Engineer: The target is a DUF2470 domain-containing protein from Prochlorococcaceae: MSADPLTAAVSERICKHMNDDHADAVLSYARHYGGIQQADQARMLAIHPDAMELEVDGATIRVPFDHTLGDSEDAHRTLVAMLRALPGPA

The starting antibody Fv is: VH: QVQLVQSGAEVKKPGSSVKVSCKASGGTSSSSHDIWVRQAPGQGLEWMGRIRPSDGKTNYAQKFQGRVTITADKSTTTAYMELSSLRSEDTAVYYCARRTRDSALGVIRDWGQGTLVTVSS VL: DIQMTQSPSTLSASVGDRVTITCRASQSIFFLLAWYQQKPGKAPKLLIYKADELESGVPSRFSGSGSGTEFTLTISSLQPDDFATYYCQQLWYSPRTFGQGTKLEIK

Predicted structure:
Amino acid sequence: MSADPLTAAVSERICKHMNDDHADAVLSYARHYGGIQQADQARMLAIHPDAMELEVDGATIRVPFDHTLGDSEDAHRTLVAMLRALPGPA
Amino acid sequence: QVQLVQSGAEVKKPGSSVKVSCKASGGTSSSSHDIWVRQAPGQGLEWMGRIRPSDGKTNYAQKFQGRVTITADKSTTTAYMELSSLRSEDTAVYYCARRTRDSALGVIRDWGQGTLVTVSS
Amino acid sequence: DIQMTQSPSTLSASVGDRVTITCRASQSIFFLLAWYQQKPGKAPKLLIYKADELESGVPSRFSGSGSGTEFTLTISSLQPDDFATYYCQQLWYSPRTFGQGTKLEIK
Repeated sequence: MSADPLTAAVSERICKHMNDDHADAVLSYARHYGGIQQADQARMLAIHPDAMELEVDGATIRVPFDHTLGDSEDAHRTLVAMLRALPGPA
Repeated sequence: QVQLVQSGAEVKKPGSSVKVSCKASGGTSSSSHDIWVRQAPGQGLEWMGRIRPSDGKTNYAQKFQGRVTITADKSTTTAYMELSSLRSEDTAVYYCARRTRDSALGVIRDWGQGTLVTVSS
Repeated sequence: DIQMTQSPSTLSASVGDRVTITCRASQSIFFLLAWYQQKPGKAPKLLIYKADELESGVPSRFSGSGSGTEFTLTISSLQPDDFATYYCQQLWYSPRTFGQGTKLEIK
């Protein structure tokens, strides 16, 4: 178990995982937390300590976190918590 | 509700290939991924791979890398799984499956009926 | 690949029994675990997602718990319709691996 500082390399690794394996979650973040209800596609561009950057239908938006991320483990826990908080299907 | 209808059972010789089709019909909440899972007789479920229709990107379990090819044809709403270099241990029921687009978790709610592929010498 | 280990592999029980099936992940998958029920000759059916949320139409005698690496599926009062094989699946990593299954048999 390692907690890495949020460097550019760590940000890229997290974004690749989310885009490759959790693209629907990224879209849901854009819709729910980003407020873009009609979004068709979204991609995670970066994770910063205070926010994530998303590309949504060609435009860049910023989705703030509710706290400053301390490391890569905190980033994962926060993304997972945001995923869990999304409304279920229906 | 999506209905997934798979092609019929096949009997194959070792060393050959099989291509199983999976046609989707009904339902308006189209799937985000076409997923393939197999189950050997008396054995458990084994995740093989998936294709993301939006960009065609695939992901395969390491066990099947180099032997499996998953494709999708949006115009016919049909997905395909091709497994090459068949061996007797590839005898299994092959399922296609889909998750709903609104499922950020990727759970599988829709399954095809299964296709038995028998590899015999 | 993340390994998912279920225990027990086979469980014998009677109608009315409380049964518990466990699932262990080789690395943390947080809460991203699903449980499926499969009867012979049929495709699997989703029972539980998010480790503890019941799928619509699934009887309330089914419940799930756990997070991280340890998860349980509980049937509070076993019914005849519940004799089946149960699989867990992790949904955080690719490939989205299944446990090896737990066959629940009538005693």

Analyst: Every structure and binding effect discussed here is computed, not measured.

Engineer: Numbering each chain sequentially, the first trial is heavy R101L/light F30L. Heavy Arg101 sits near the like-charged target Arg31, and light Phe30 rests on target Val80. What does the pair do to affinity?

Analyst: Nothing meaningful is predicted, so the baseline stays. Heavy Leu101 meets target Asp24 and Leu27 and hydrogen-bonds through its backbone to Arg31, while light Leu30 keeps target Val80. The pose shifts, and contacts lost by heavy Arg50 and Arg52 may offset the gains.

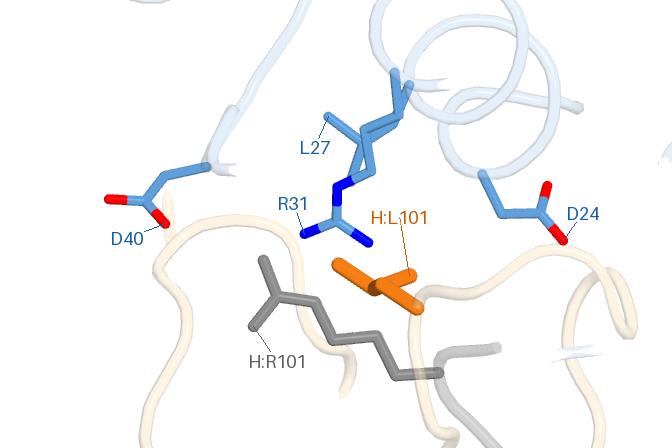
Heavy R101L, old side chain gray and new orange, with target Asp24, Leu27, Arg31 and Asp40 in blue. Each close-up shows one of several predicted models, with close polar atoms joined by dashes; the discussion ignores those that don't recur across predictions.

Engineer: Would light F30Y, changing that ring against target Val80, beat the baseline?

Analyst: Probably not; they're predicted to be even. Tyrosine keeps target Val80, reaches His76 and hydrogen-bonds to Glu73, but light Trp92 loses a bond to target His17, possibly cancelling the benefit.

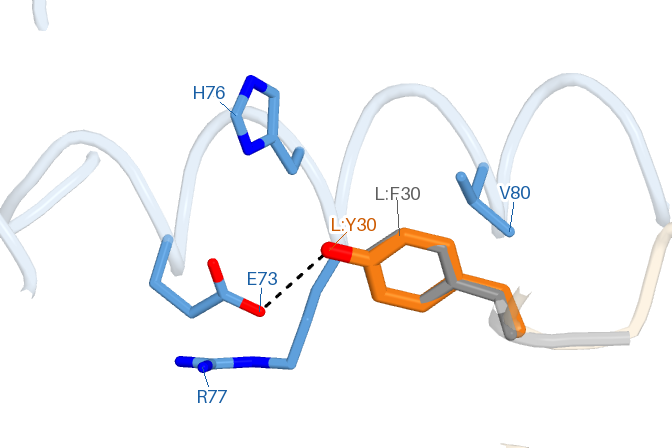
Light F30Y with target Glu73, His76, Arg77 and Val80.

Engineer: Heavy Arg99, in CDR-H3, forms a salt bridge with target Asp24. Is R99I a stronger binder?

Analyst: Yes, it's predicted stronger and becomes the baseline. Isoleucine only grazes Asp24, but heavy Arg50 gains a salt bridge with target Asp21, which may more than repay the loss.

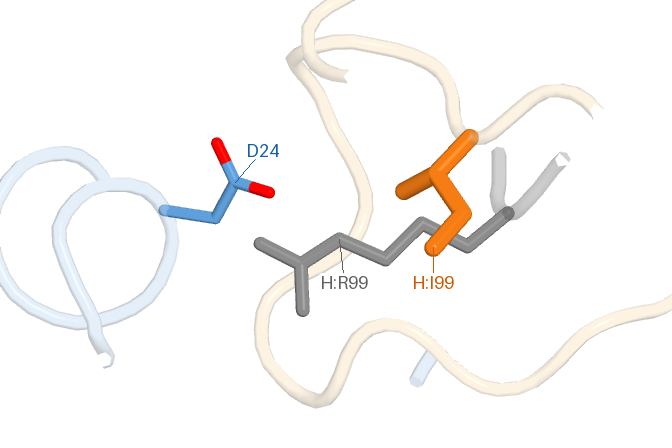
Heavy R99I with target Asp24.

Engineer: Light Tyr93, in CDR-L3, has no lasting target contact. Is Y93K neutral?

Analyst: No, it's computed to be beneficial and is kept. Lysine lies against target His17, light Trp92 regains its bond there, and light Phe30 reaches target His76 and Arg77. The light loops may be seated better.

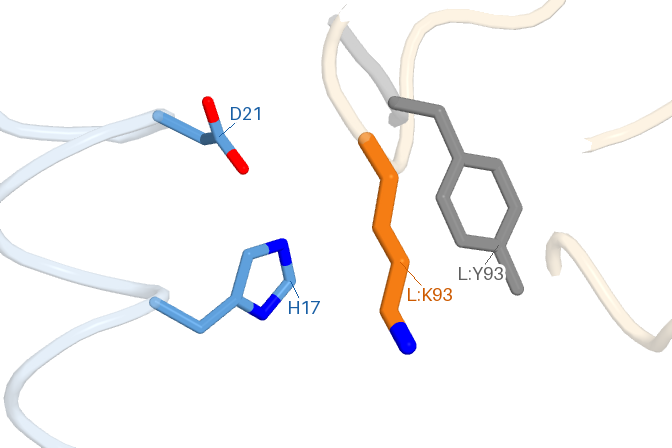
Light Y93K with target His17 and Asp21.

Engineer: Light Trp92 contacts target His17, His22, His76 and Val80. What does W92Y do to affinity?

Analyst: It lowers predicted affinity sharply. Tyrosine retains packing on His17 and a backbone bond to His22 but loses His76 and Val80. The smaller ring probably cannot span this patch.

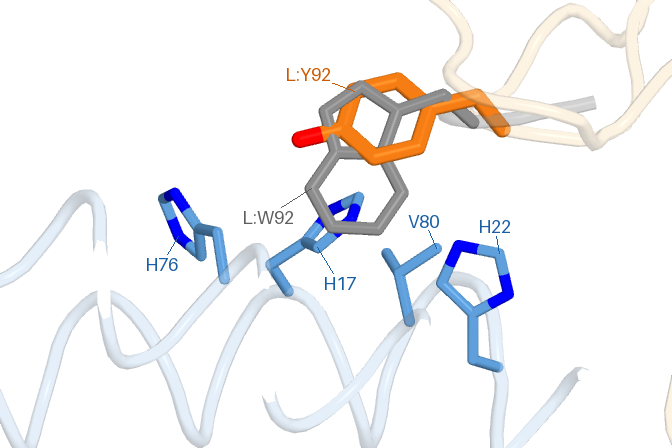
Light W92Y with target His17, His22, His76 and Val80.

Engineer: Light Ser94 hydrogen-bonds to target Asp21. If built, would S94N beat the baseline?

Analyst: Probably not; a tie is expected. Asparagine adds packing and a backbone bond to Asp21, but serine may already serve that residue well enough.

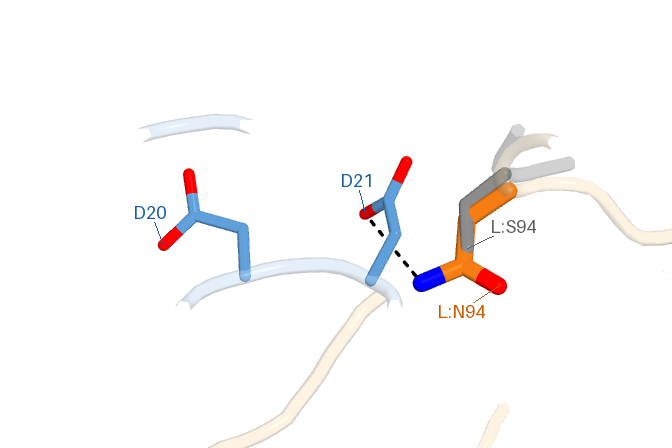
Light S94N with target Asp20 and Asp21.

Engineer: Heavy Leu105, in CDR-H3, leans on target Leu83. Is L105M stronger?

Analyst: No, it's modelled to bind about as well. Methionine keeps that contact, suggesting either hydrophobic side chain suffices.

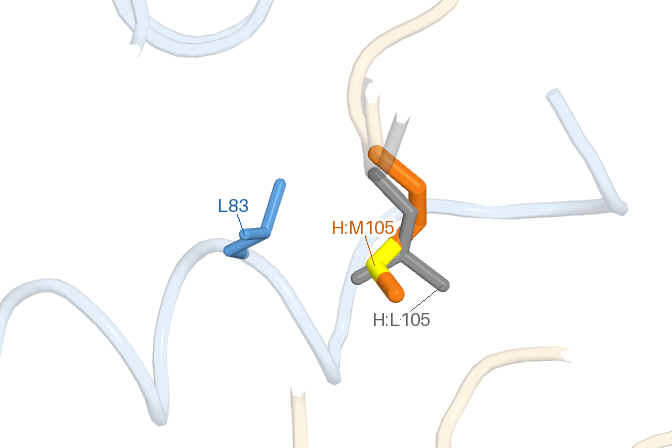
Heavy L105M with target Leu83.

Engineer: Light K93E reverses the charge beside target His17. Is that neutral for binding?

Analyst: Yes, neutral in the predictions, so lysine stays. Glutamate merely brushes target His17 and Asp21. The earlier gain may therefore owe more to removing tyrosine than to adding positive charge.

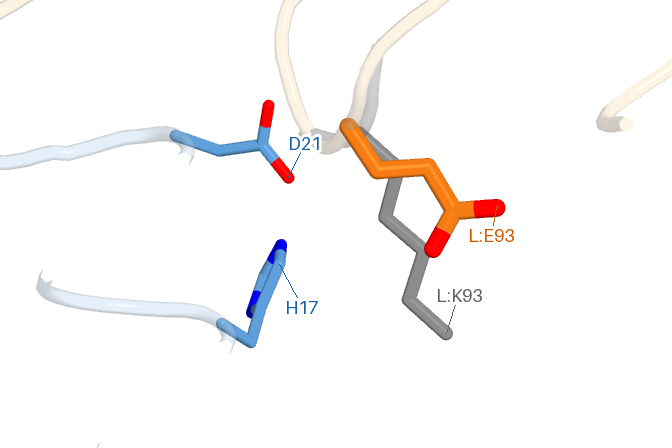
Light K93E with target His17 and Asp21.

Engineer: Light Phe30, in CDR-L1, now covers target His76, Arg77 and Val80. What does F30R do to affinity?

Analyst: Computed affinity falls steeply. Only the Val80 contact survives. Arginine probably fits this helix face poorly and brings positive charge too near Arg77.

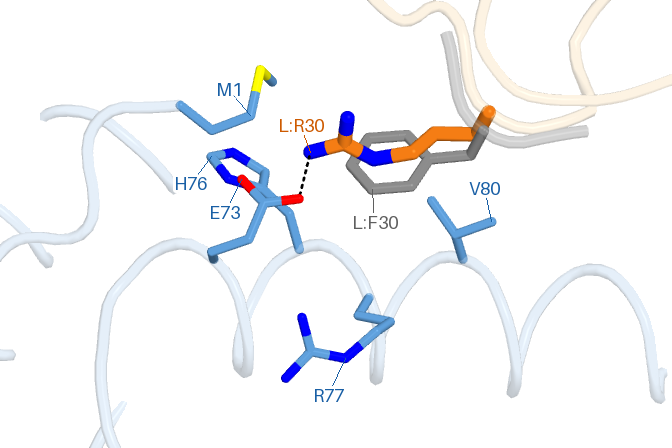
Light F30R with target Glu73, His76, Arg77 and Val80.

Engineer: Heavy His33 skims target Asp24, and heavy Arg52 skims target Asn19, Asp20 and Ala23. Would H33N/R52V beat the baseline?

Analyst: Probably not; they're predicted level. Heavy Asn33 still skims Asp24, and heavy Val52 has no stable contact. Both original residues seem to contribute little here.

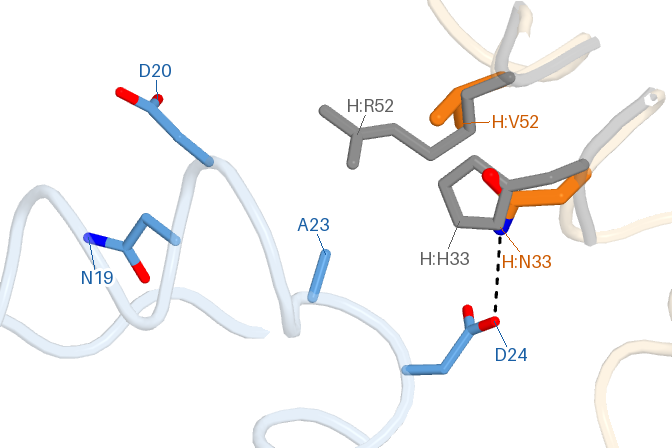
Heavy H33N/R52V with target Asn19, Asp20, Ala23 and Asp24.

Engineer: Light Arg96, in CDR-L3, hydrogen-bonds to the backbone of target Asp21. Is R96Y stronger?

Analyst: No, it's predicted weaker. Tyrosine keeps that bond, though light Phe30 loses target Arg77. The local contacts don't explain the drop.

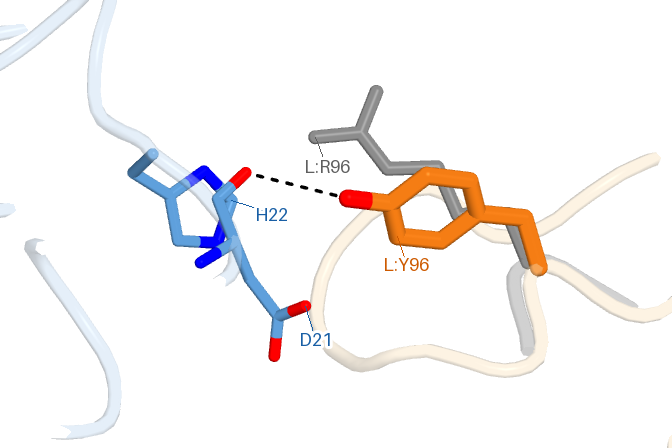
Light R96Y with target Asp21 and His22.

Engineer: Heavy Ser54, in CDR-H2, makes no consistent target contact. Is S54Y neutral?

Analyst: No, it's predicted to help and joins the baseline. Tyrosine just reaches target Ala23, while heavy Arg52 gains a bond to the backbone of target Asn19. The benefit may be indirect, through loop positioning.

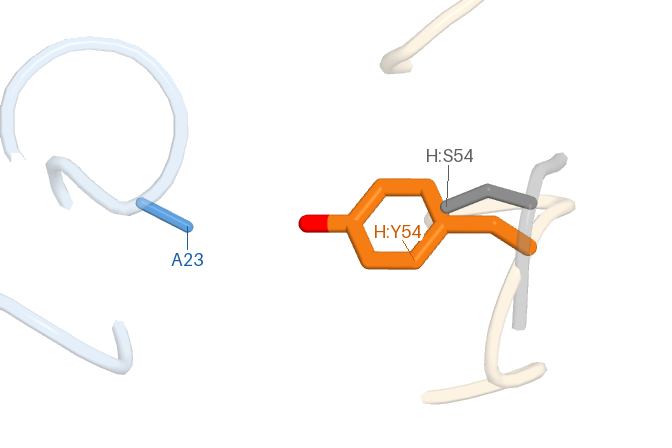
Heavy S54Y with target Ala23.

Engineer: Heavy Arg52 holds that bond, and light Phe30 covers target His76, Arg77 and Val80. What does heavy R52N/light F30K do to affinity?

Analyst: It greatly lowers modelled affinity. Heavy Asn52 disengages, light Lys30 keeps only Val80, and the pose shifts. The resemblance to light F30R suggests positive charge is again unwelcome, but this trial cannot separate the mutations.

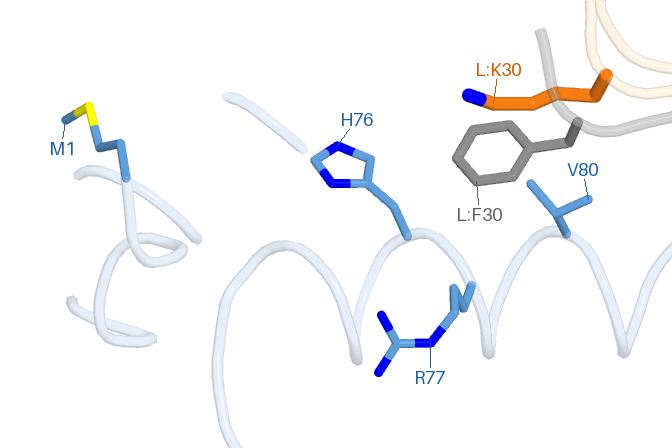
Light F30K with target His76, Arg77 and Val80.

Engineer: Heavy Ala104, in CDR-H3, lightly touches several target residues, including Ser28, Leu83 and Leu86. Would A104I beat the baseline?

Analyst: Probably not; they're computed to be even. Isoleucine nestles against target Leu83, Leu86 and Gly88, with a backbone bond to Pro89. Why that brings no gain is unclear.

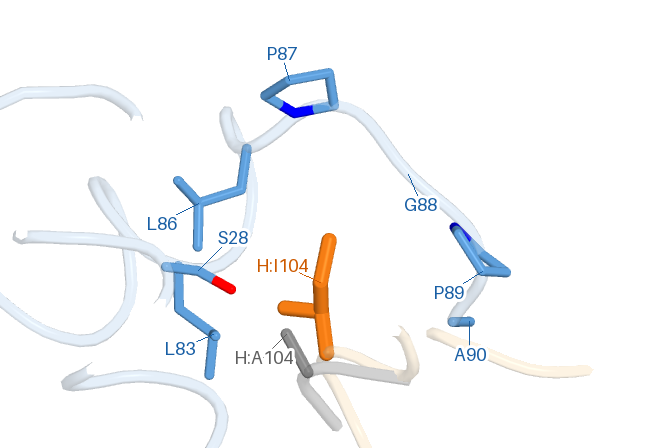
Heavy A104I with target Leu83, Leu86, Gly88 and Pro89.

Engineer: Light Phe31, in CDR-L1, rests against target Val80 and Arg84. Is F31L stronger?

Analyst: No, weaker binding is expected. Leucine touches both, but a flat ring may cover them better. Heavy Ser32 also loses its hydrogen bond to target Asp24.

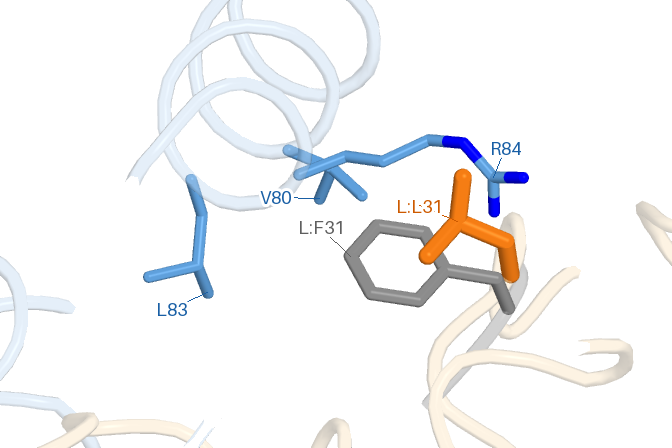
Light F31L with target Val80, Leu83 and Arg84.

Engineer: Heavy Asp102, in CDR-H3, sits against target Pro89. Is D102T neutral?

Analyst: Yes, it's predicted neutral. Threonine hardly reaches Pro89, so that contact and the charge both appear dispensable.

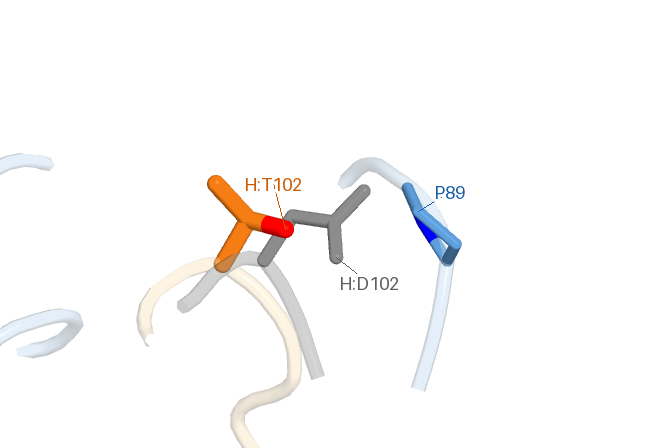
Heavy D102T with target Pro89.

Engineer: Light Leu91, in CDR-L3, grazes target His22. What does L91Q do to affinity?

Analyst: It lowers predicted affinity. Glutamine grazes His22 too, so direct contacts offer no explanation. Leucine may support the loop from within.

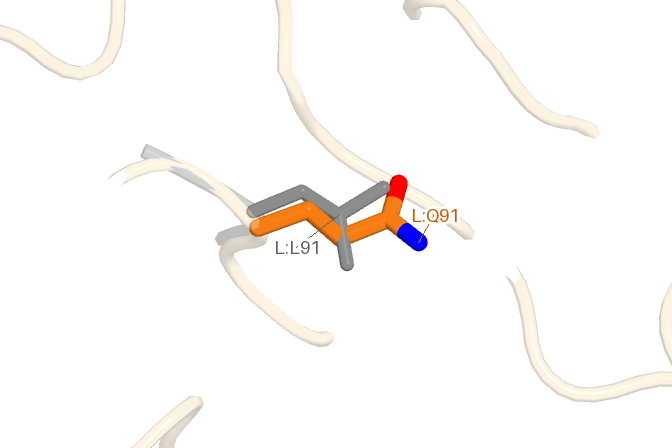
A close-up of light L91Q.

Engineer: Light Tyr49, in the framework, touches target Ala90, and light Arg96 bonds to target Asp21's backbone. Would Y49L/R96F beat the baseline?

Analyst: Most likely, yes; predicted binding improves, and both are kept. Light Leu49 has no persistent target contact, while light Phe96 trades the hydrogen bond for packing against Asp21. A ring without tyrosine's hydroxyl may fit better there, but either mutation could be responsible.

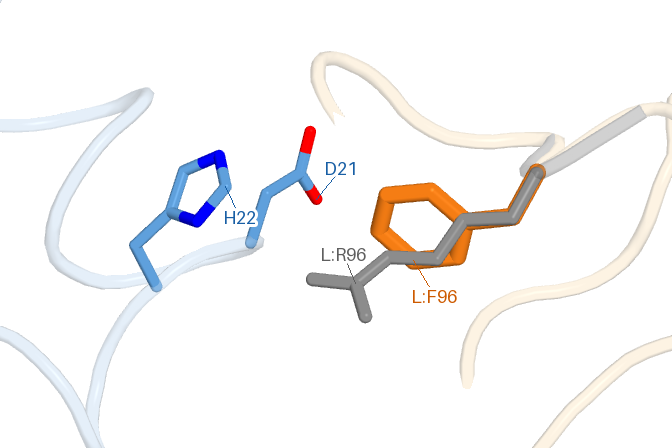
Light R96F with target Asp21 and His22.

Engineer: Which design is best overall?

Analyst: The one carrying heavy S54Y/R99I and light Y49L/Y93K/R96F, predicted to bind far better than the start, with a confidently modelled interface: VH: QVQLVQSGAEVKKPGSSVKVSCKASGGTSSSSHDIWVRQAPGQGLEWMGRIRPYDGKTNYAQKFQGRVTITADKSTTTAYMELSSLRSEDTAVYYCARITRDSALGVIRDWGQGTLVTVSS VL: DIQMTQSPSTLSASVGDRVTITCRASQSIFFLLAWYQQKPGKAPKLLILKADELESGVPSRFSGSGSGTEFTLTISSLQPDDFATYYCQQLWKSPFTFGQGTKLEIK

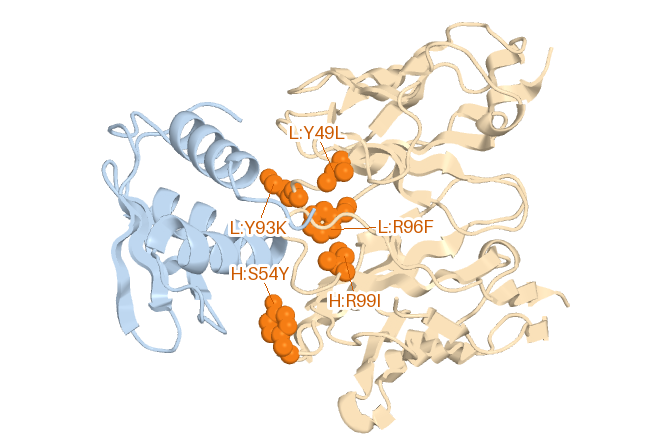
The final complex, target pale blue and binder pale orange, with side chains changed from the start as orange spheres.

Engineer: What does this target want from a binder?

Analyst: The predictions favor light-chain aromatics around target Val80. Light Trp92 bridges to target His17, His22 and His76, light Phe30 covers target His76 and Arg77, and light Phe31 meets target Arg84, which also forms a salt bridge with light Asp52. Light position 30 accepts tyrosine, and leucine in a paired mutation, on the starting design.

They also favor isoleucine over arginine at heavy 99, tyrosine at heavy 54, a flexible residue of either charge at light 93, and light Leu49 together with Phe96. Either leucine or methionine at heavy 105 suits target Leu83, and either serine or asparagine at light 94 suits target Asp21.

They disfavor positive charge at light 30, shrinking light Trp92 or Phe31, glutamine at light 91 and tyrosine at light 96. Extra contacts alone do not reliably improve predicted binding.